The starting design is a 115-residue nanobody set against acylphosphatase from Bacillales, where it lies across a helix and the neighbouring strands. All structures and binding effects described here are computed predictions, and none has been measured in a laboratory.

The target's sequence: MNKRAHIKMHGDVDGVGFRFLVKQKAQSLGLKGYCKKKENKHIVIDIEGALNDLEELVEYIQKGVSPLSATNAFEIEFFDDLKGYTSMQSDIV

The starting nanobody: QLQLVESGGGLVQAGGSMRLSCAASRNIARDMVGWHRQAPGKQRELVAKVFREYPNYADSVKGRFTISRDNTKNTVYLQMNSLKVEDTAVYYCAALDFADSRTYWGQGTQVTVSS

Modelled complex:
């Protein structure tokens, strides 16, 4: 069953490394959506796919995306309505 | 359906310790579970959460608070050490059920830290 997750992160999570690592992990899991920096300290992730793959991404973010990166707390909501993303995109080229 | 009931709150002196418990009406081993708090006139804020084996903490409580759970008792704990007056709040247990896409909340337990 496919779900959509919406994740909001605040504080000092504005590392180019964080968004890059999240994009790479999501792509490896076959997830589709986006990961973007909104304001200087906000990152928004909107992403959809199989529930088990979304759980793996959430675990990845929860434990910290690397030993060298600090991970702030995040808010997450799950939805049954899909947006129909066709790729995994990020604003960090 | 999931019901959550917090306990263990009360009055404690600054510098002291307290453990909160949250009893769940079903197995929560696969949920993301945690604690939020709301001080008077403030927005509710995340304190700590755990998913699978990985905890995550707000910066204001790192090193002082520890989240844990006992899946055989369907219970989540928050051990609070080195308490400060600013930790005074109503503490809420929360569980995100990924399968039904809902967050469930307890009714809260008051923690008051006196100087």
């Amino acid at each position: 069953m496919n779900k959509r997750a919406h994740i909001k992160m605040h504080g000092d999570v504005d590392g180019v490394g964080f968004r890059f690592l999240v994009k790479q992990k999501a792509q490896s899991l076959g997830l589709k959506g986006y990961c973007k920096k909104k304001e200087n300290k906000h990152i928004v992730i909107d992403i959809e796919g199989a529930l088990n793959d979304l759980e793996e991404l959430v675990e990845y973010i929860q434990k910290g995306v690397s030993p060298l990166s600090a991970t702030n707390a995040f808010e997450i909501e799950f939805f049954d309505d899909l947006k129909g993303y066709t790729s995994m995109q990020s604003d960090i080229v | 359906q999931l019901q959550l009931v917090e306990s263990g709150g009360g009055l404690v002196q600054a510098g002291g310790s307290m453990r909160l418990s949250c009893a769940a009406s079903r197995n929560i081993a696969r949920d993301m579970v945690g604690w939020h708090r709301q001080a008077p006139g403030k927005q509710r804020e995340l304190v700590a959460k755990v998913f699978r084996e990985y905890p995550n903490y707000a910066d204001s409580v790192k090193g002082r608070f520890t989240i844990s759970r006992d899946n055989t008792k369907n219970t989540v704990y928050l051990q609070m050490n080195s308490l400060k007056v600013e930790d005074t709040a109503v503490y809420y247990c929360a569980a995100l059920d990924f399968a039904d896409s809902r967050t469930y909340w307890g009714q809260g337990t008051q923690v008051t830290v006196s100087s």

Numbering runs sequentially along each chain. From the binder's CDR2 loop, F51 and Y54 rest on the target helix, R52 forms salt bridges with its E55, E56 and E59, and K49 spans target Q62 and F74. From CDR3, L96 and F98 cover a hydrophobic patch made of target L51, V58, I76 and F78, while A99 and S101 hydrogen-bond to target K3. Each candidate is made from the best design so far, called the template, and compared with it.

Is a candidate with M32L, V50I and F51Y predicted to bind more strongly? No, it appears to bind far more weakly. In the template, M32 leans on target F74, V50 grazes target Q62, and F51 lies against target E55, V58, E59 and Q62. An added hydroxyl may fit poorly there, but the candidate has no reliable pose, and the three substitutions cannot be judged separately.

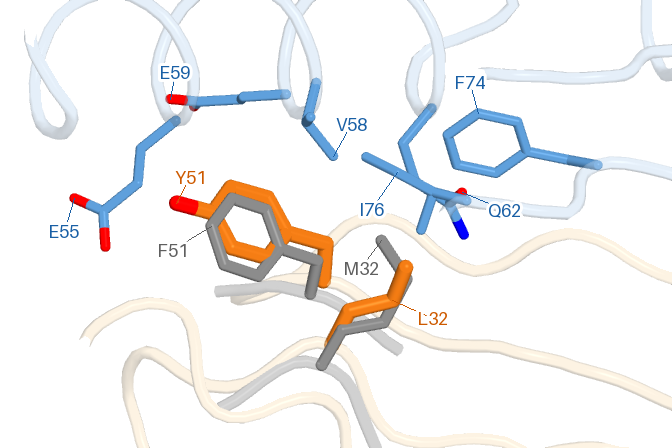
F51Y and M32L near target E55, V58, E59 and F74, with old side chains gray, new ones orange and target residues blue. Dashes in these pictures mark polar contacts in a single prediction; the discussion ignores those that don't recur across predictions.

What is the expected affinity change for Y54A? An increase. The tyrosine lies against target E59 and K63. Alanine gives up the ring, keeps the backbone hydrogen bond to target Q62 and settles against that residue, while binder N56 gains a hydrogen bond to the backbone of target N72. A small side chain may let the loop seat better. Y54A enters the template.

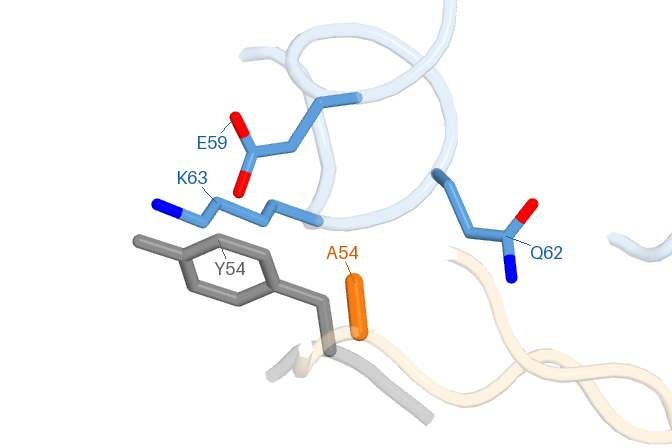
Y54A beside target E59, Q62 and K63.

Does P55T improve the fit at the interface? No, predicted binding worsens. Proline and threonine both merely brush target Q62, and binder R52 even adds a contact with target E55, so the contacts do not explain the loss.

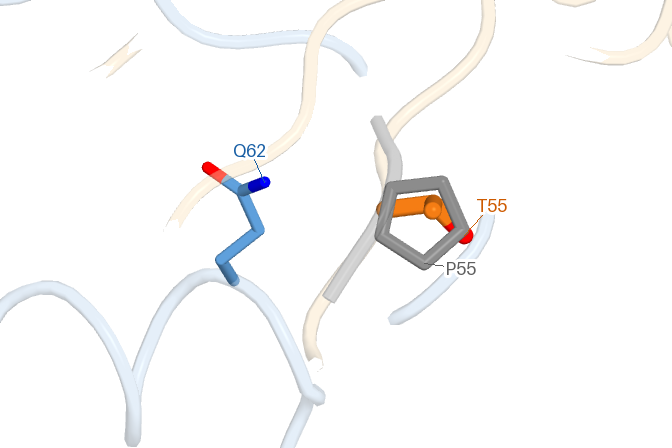
P55T beside target Q62.

Does F51D show enhanced affinity over the template? No, computed affinity is greatly diminished, and no dependable pose emerges. The phenylalanine covers target V58 and lies along E55 and E59. Aspartate removes that nonpolar surface and brings a negative charge toward two glutamates, which probably repel it.

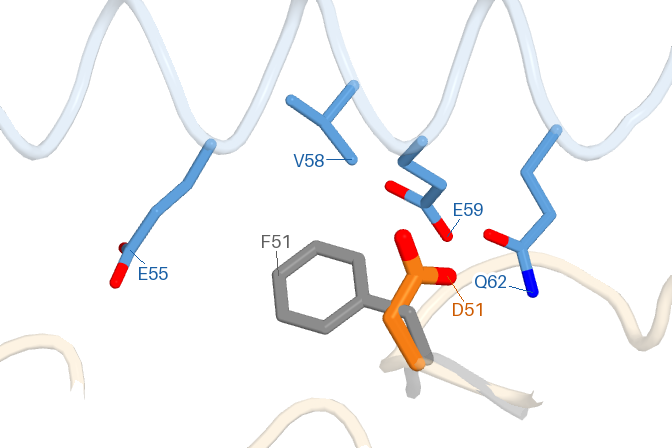
F51D laid onto the earlier design's pose, with target E55, V58, E59 and Q62.

If the template acquires E53G, D100E and T103R, which way would binding move? Sharply downward, the prediction says, with no clear placement for the binder. In the template, E53 and T103 make no lasting target contact and D100 only skims target K3, which leaves the size of the drop unexplained.

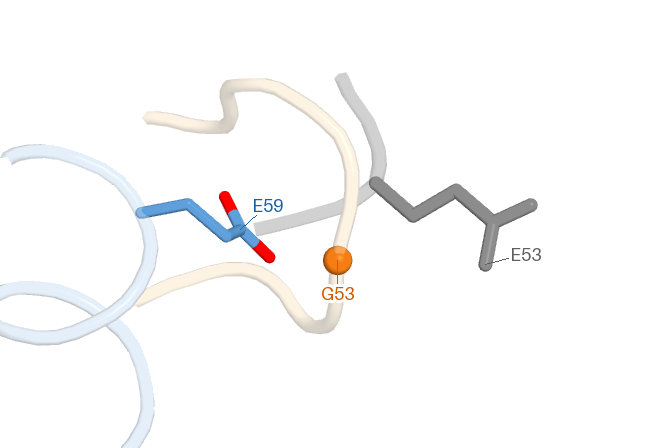
E53G near target E59.

Are R52N, P55N and F98V together predicted to strengthen binding? No, they appear to weaken it greatly, and the pose becomes uncertain. Asparagine cannot replace the salt bridges from R52 to target E55, E56 and E59, and valine has much less reach than F98, which touches target L51, E55 and F78. Either loss could matter more than the change at peripheral P55, though none is tested alone.

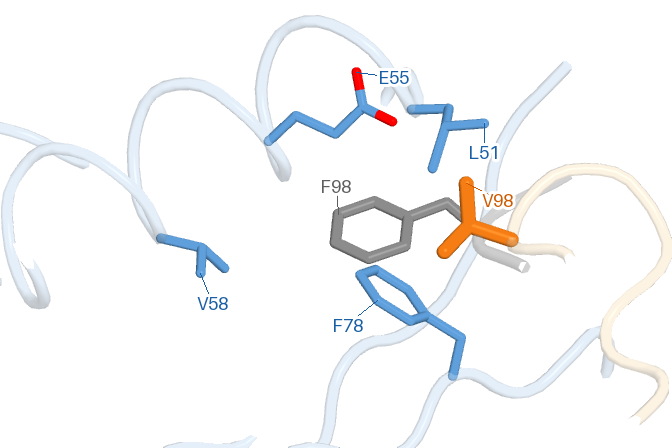
F98V among target L51, E55, V58 and F78.

What change in affinity should we expect from S101Y? A large decrease. The serine hydrogen-bonds to target K3 and D80 while tucked against F78 and F79. Tyrosine also has a hydroxyl, but carries it at the end of a bulky ring that probably cannot fit the same space. The candidate finds no convincing pose.

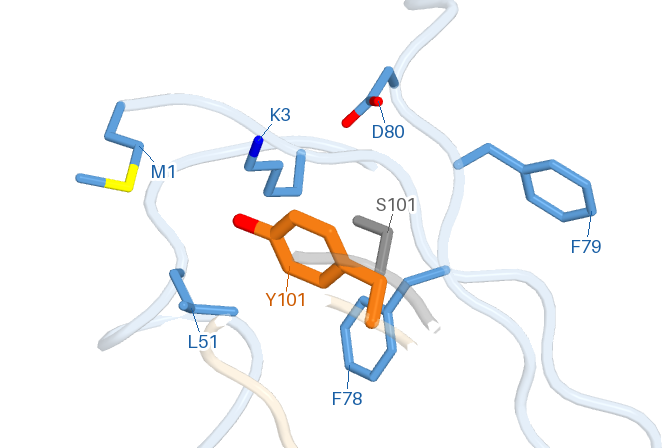
S101Y with target K3, F78, F79 and D80.

Does N56D make the surfaces more complementary? No, modelled binding worsens. The asparagine hydrogen-bonds to the backbone of target N72 and F74, whereas aspartate retains only a contact with target Q62. The two have nearly the same shape, but aspartate lacks the amide hydrogens that backbone carbonyls accept, which is the likely problem. Binder S101 also loses its hold on target F79 and D80.

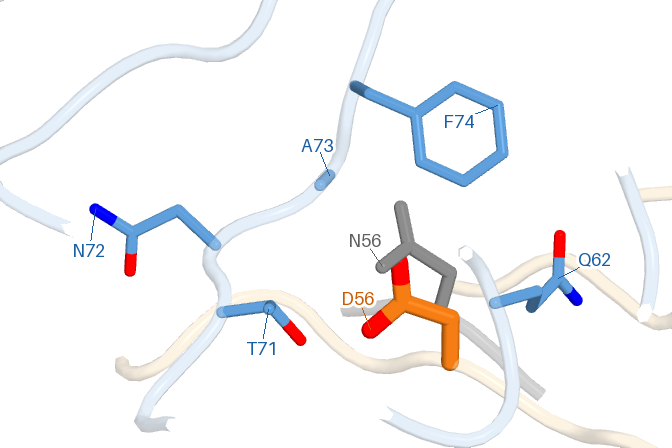
N56D beside target Q62, N72, A73 and F74.

Do A29D, P55T and D100E together enhance affinity? Yes, predicted affinity is enhanced, and all three join the template. Position 29 still makes no steady contact, T55 brushes target Q62 as proline does, and E100 skims target D80 as well as K3. Binder N56 gains a contact with target A73. These small shifts offer no clear cause. Notice that P55T alone is unfavourable, so a successful combination does not vouch for each member.

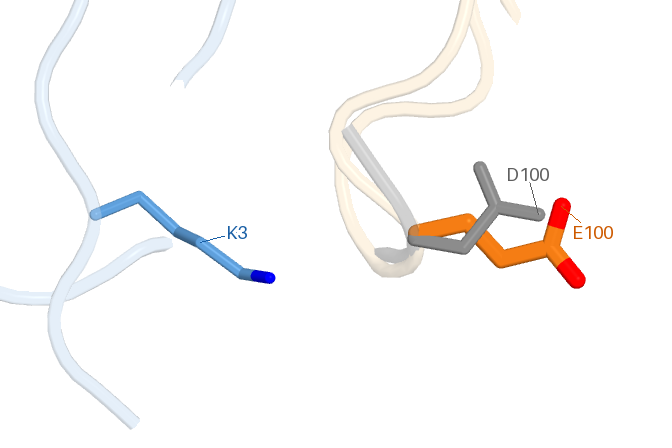
D100E near target K3.

Suppose the template takes on L96M: where does predicted binding go? Probably nowhere, as it stays about level. Leucine touches target I76 and F78, and methionine keeps only I76. Another hydrophobic side chain of similar size seems acceptable here, but the template retains leucine.

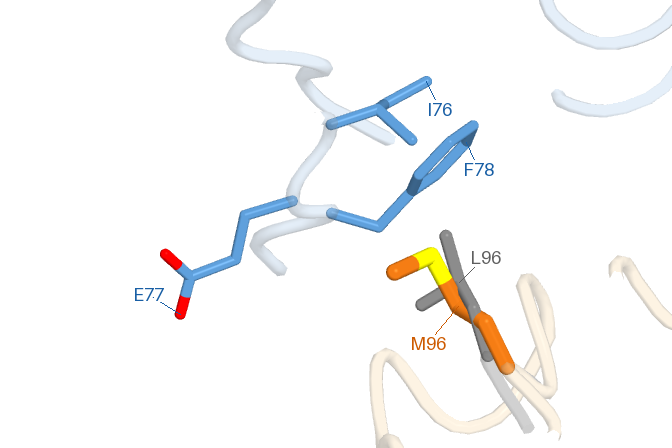
L96M with target I76, E77 and F78.

Is the A54N candidate predicted to bind more tightly? No, it looks far weaker. Asparagine keeps the backbone hydrogen bond to target Q62 and adds a bond to E59, but no longer nestles against Q62. Binder N56 loses its contact with target A73 and its bond to the F74 backbone, and binder M32 leaves target I76. As with tyrosine, a side chain larger than alanine may unseat its neighbours, at a cost the new bond does not repay.

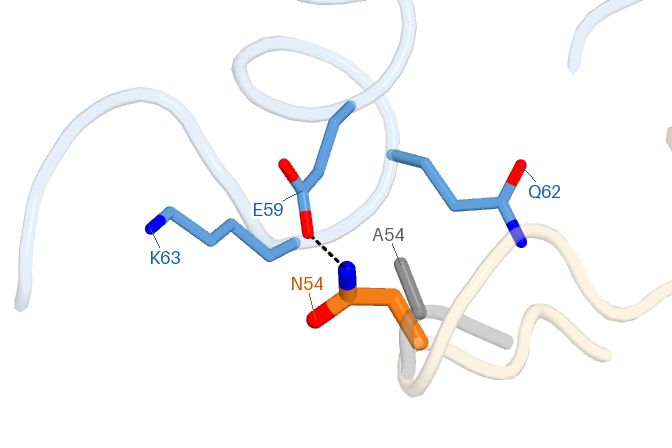
A54N beside target E59, Q62 and K63.

How is affinity expected to change with K49G, L96V and S101R? It falls steeply, with no trustworthy pose. Glycine removes a lysine that lies on target Q62 and F74 and bonds to the F74 backbone. Valine shortens the reach toward target I76 and F78, and arginine puts bulk and positive charge where serine bonds to target K3 and D80. Any of these could contribute.

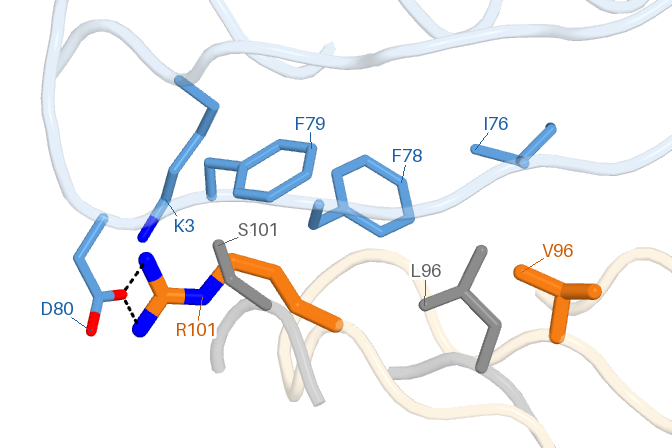
S101R and L96V with target K3, I76, F78 and D80.

Does D31I improve the match with the target? Yes, computed binding improves, and D31I is carried forward. Neither residue at position 31 makes steady contact with the target, so the effect is presumably indirect. Next door, binder R30 gains a hydrogen bond to target N52, while target V58 trades contact with binder F51 for F98. Removing the aspartate may free the adjacent arginine to face the target.

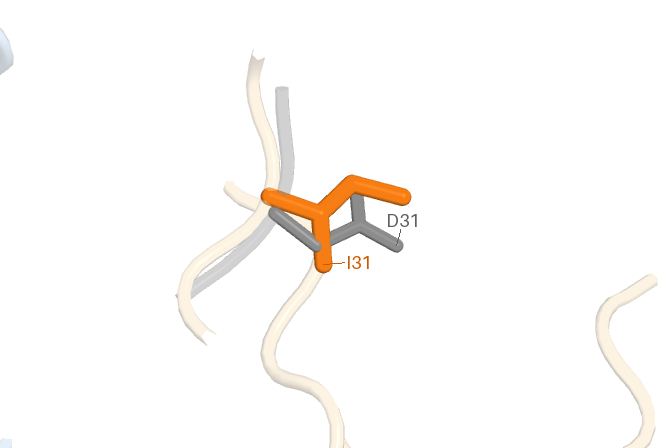
D31I, with no target residue close enough to be drawn.

Does a candidate with K49V, R52F and N56F surpass the template in affinity? No, its predicted affinity is much lower, and it sits differently. The original residues supply salt bridges to the target's glutamates and hydrogen bonds to its backbone at T71, N72 and F74. Now V49 meets target L21, F52 meets target K63, and F56 lies on target F20, L21 and Q24. Nonpolar side chains cannot make the polar links that probably hold the original orientation.

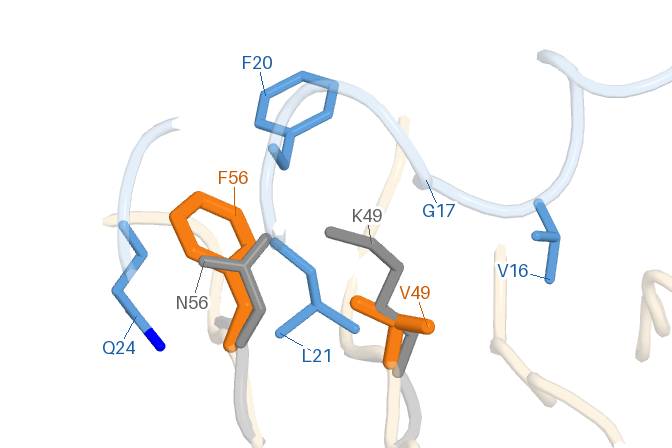
N56F and K49V near target F20, L21 and Q24, with the old binder laid onto the new pose.

With I31D, M32W and V50I, which direction would binding take? Far downward, by prediction. Position 31 stays out of contact and I50, like valine, only grazes target Q62. Tryptophan keeps methionine's contact with target I76, adds F74 and hydrogen-bonds to Q62. Yet binder K49 and N56 lose bonds to the target backbone, and R52 loses its salt bridge to target E56. The large ring may displace CDR2, although this candidate also undoes the favourable D31I.

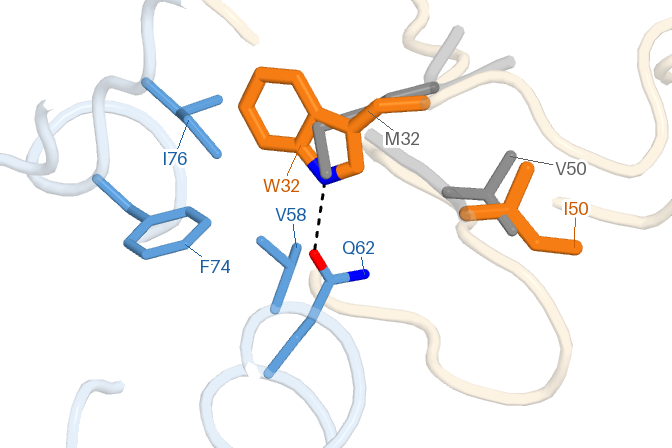
M32W and V50I with target V58, Q62, F74 and I76.

Is T55N predicted to give stronger binding? No, it appears comparable. Both side chains sit at the fringe of target Q62, and a new backbone hydrogen bond from binder E53 to target E59 brings no evident benefit. The template keeps threonine.

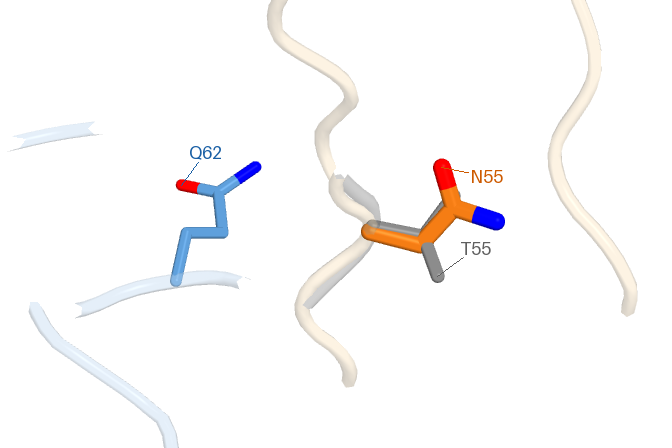
T55N beside target Q62.

What is the expected effect of R30Y on affinity? A decrease. Arginine hydrogen-bonds to target N52 and forms a salt bridge with target E55, while tyrosine holds no steady contact. A long, positive side chain seems to suit this acidic end of the helix.

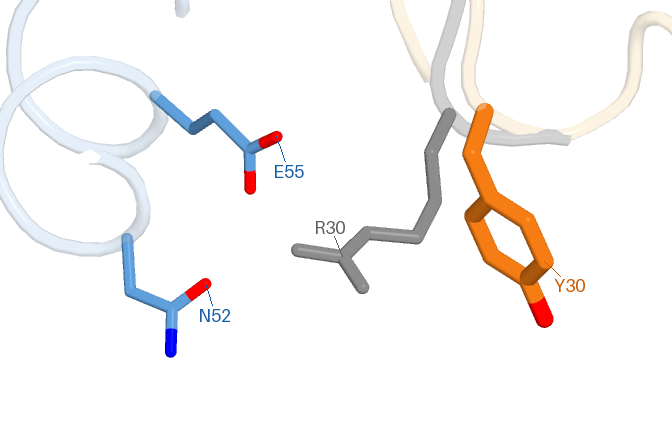
R30Y near target N52 and E55.

Does F98Y improve complementarity? No, predicted binding worsens greatly. Tyrosine preserves the contacts with target L51, E55 and F78 but loses V58. Its only addition is a hydroxyl, which may be costly to bury in this largely hydrophobic site or may push the ring out of place.

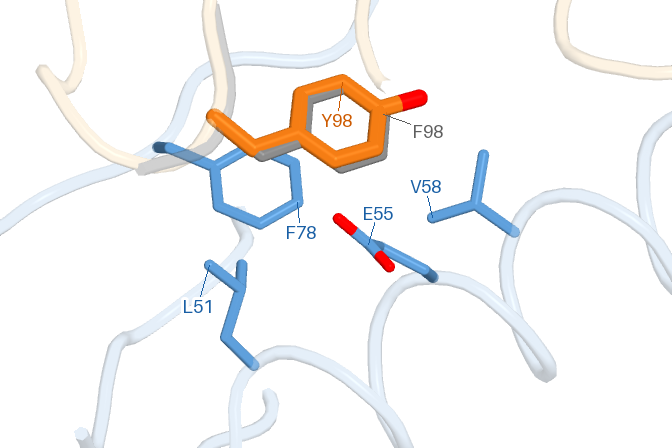
F98Y among target L51, E55, V58 and F78.

The best design overall carries A29D, D31I, Y54A, P55T and D100E. It is predicted to bind far better than the start, with a confidently modelled interface.

Its sequence: QLQLVESGGGLVQAGGSMRLSCAASRNIDRIMVGWHRQAPGKQRELVAKVFREATNYADSVKGRFTISRDNTKNTVYLQMNSLKVEDTAVYYCAALDFAESRTYWGQGTQVTVSS

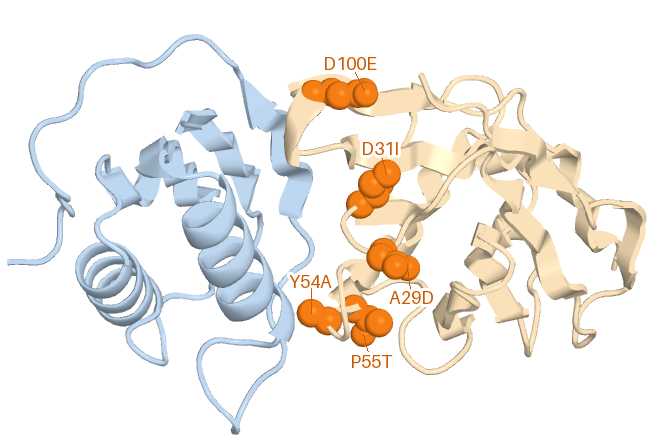
The whole final complex, with the target pale blue, the binder pale orange and the side chains that differ from the start as orange spheres.

What, then, does this target want from a binder? The predictions favor positive charge facing its acidic helix, supplied by binder R30 and R52, with phenylalanine at 51 lying along that helix. Over the target's hydrophobic patch they favor phenylalanine at 98 and leucine or methionine at 96, with M32 alongside. The target's backbone from T71 to F74 is best met by hydrogen-bond donors, binder K49 and N56. Small residues do best at two close approaches, alanine at 54 and serine at 101, and isoleucine is preferred to aspartate at 31 even without direct contact.

The same predictions argue against negative charge at binder positions 51 and 56, extra bulk at 54 and 101, and tyrosine at 30 or 98. They also disfavor candidates that gain a new contact while giving up the existing hydrogen bonds to the target's backbone.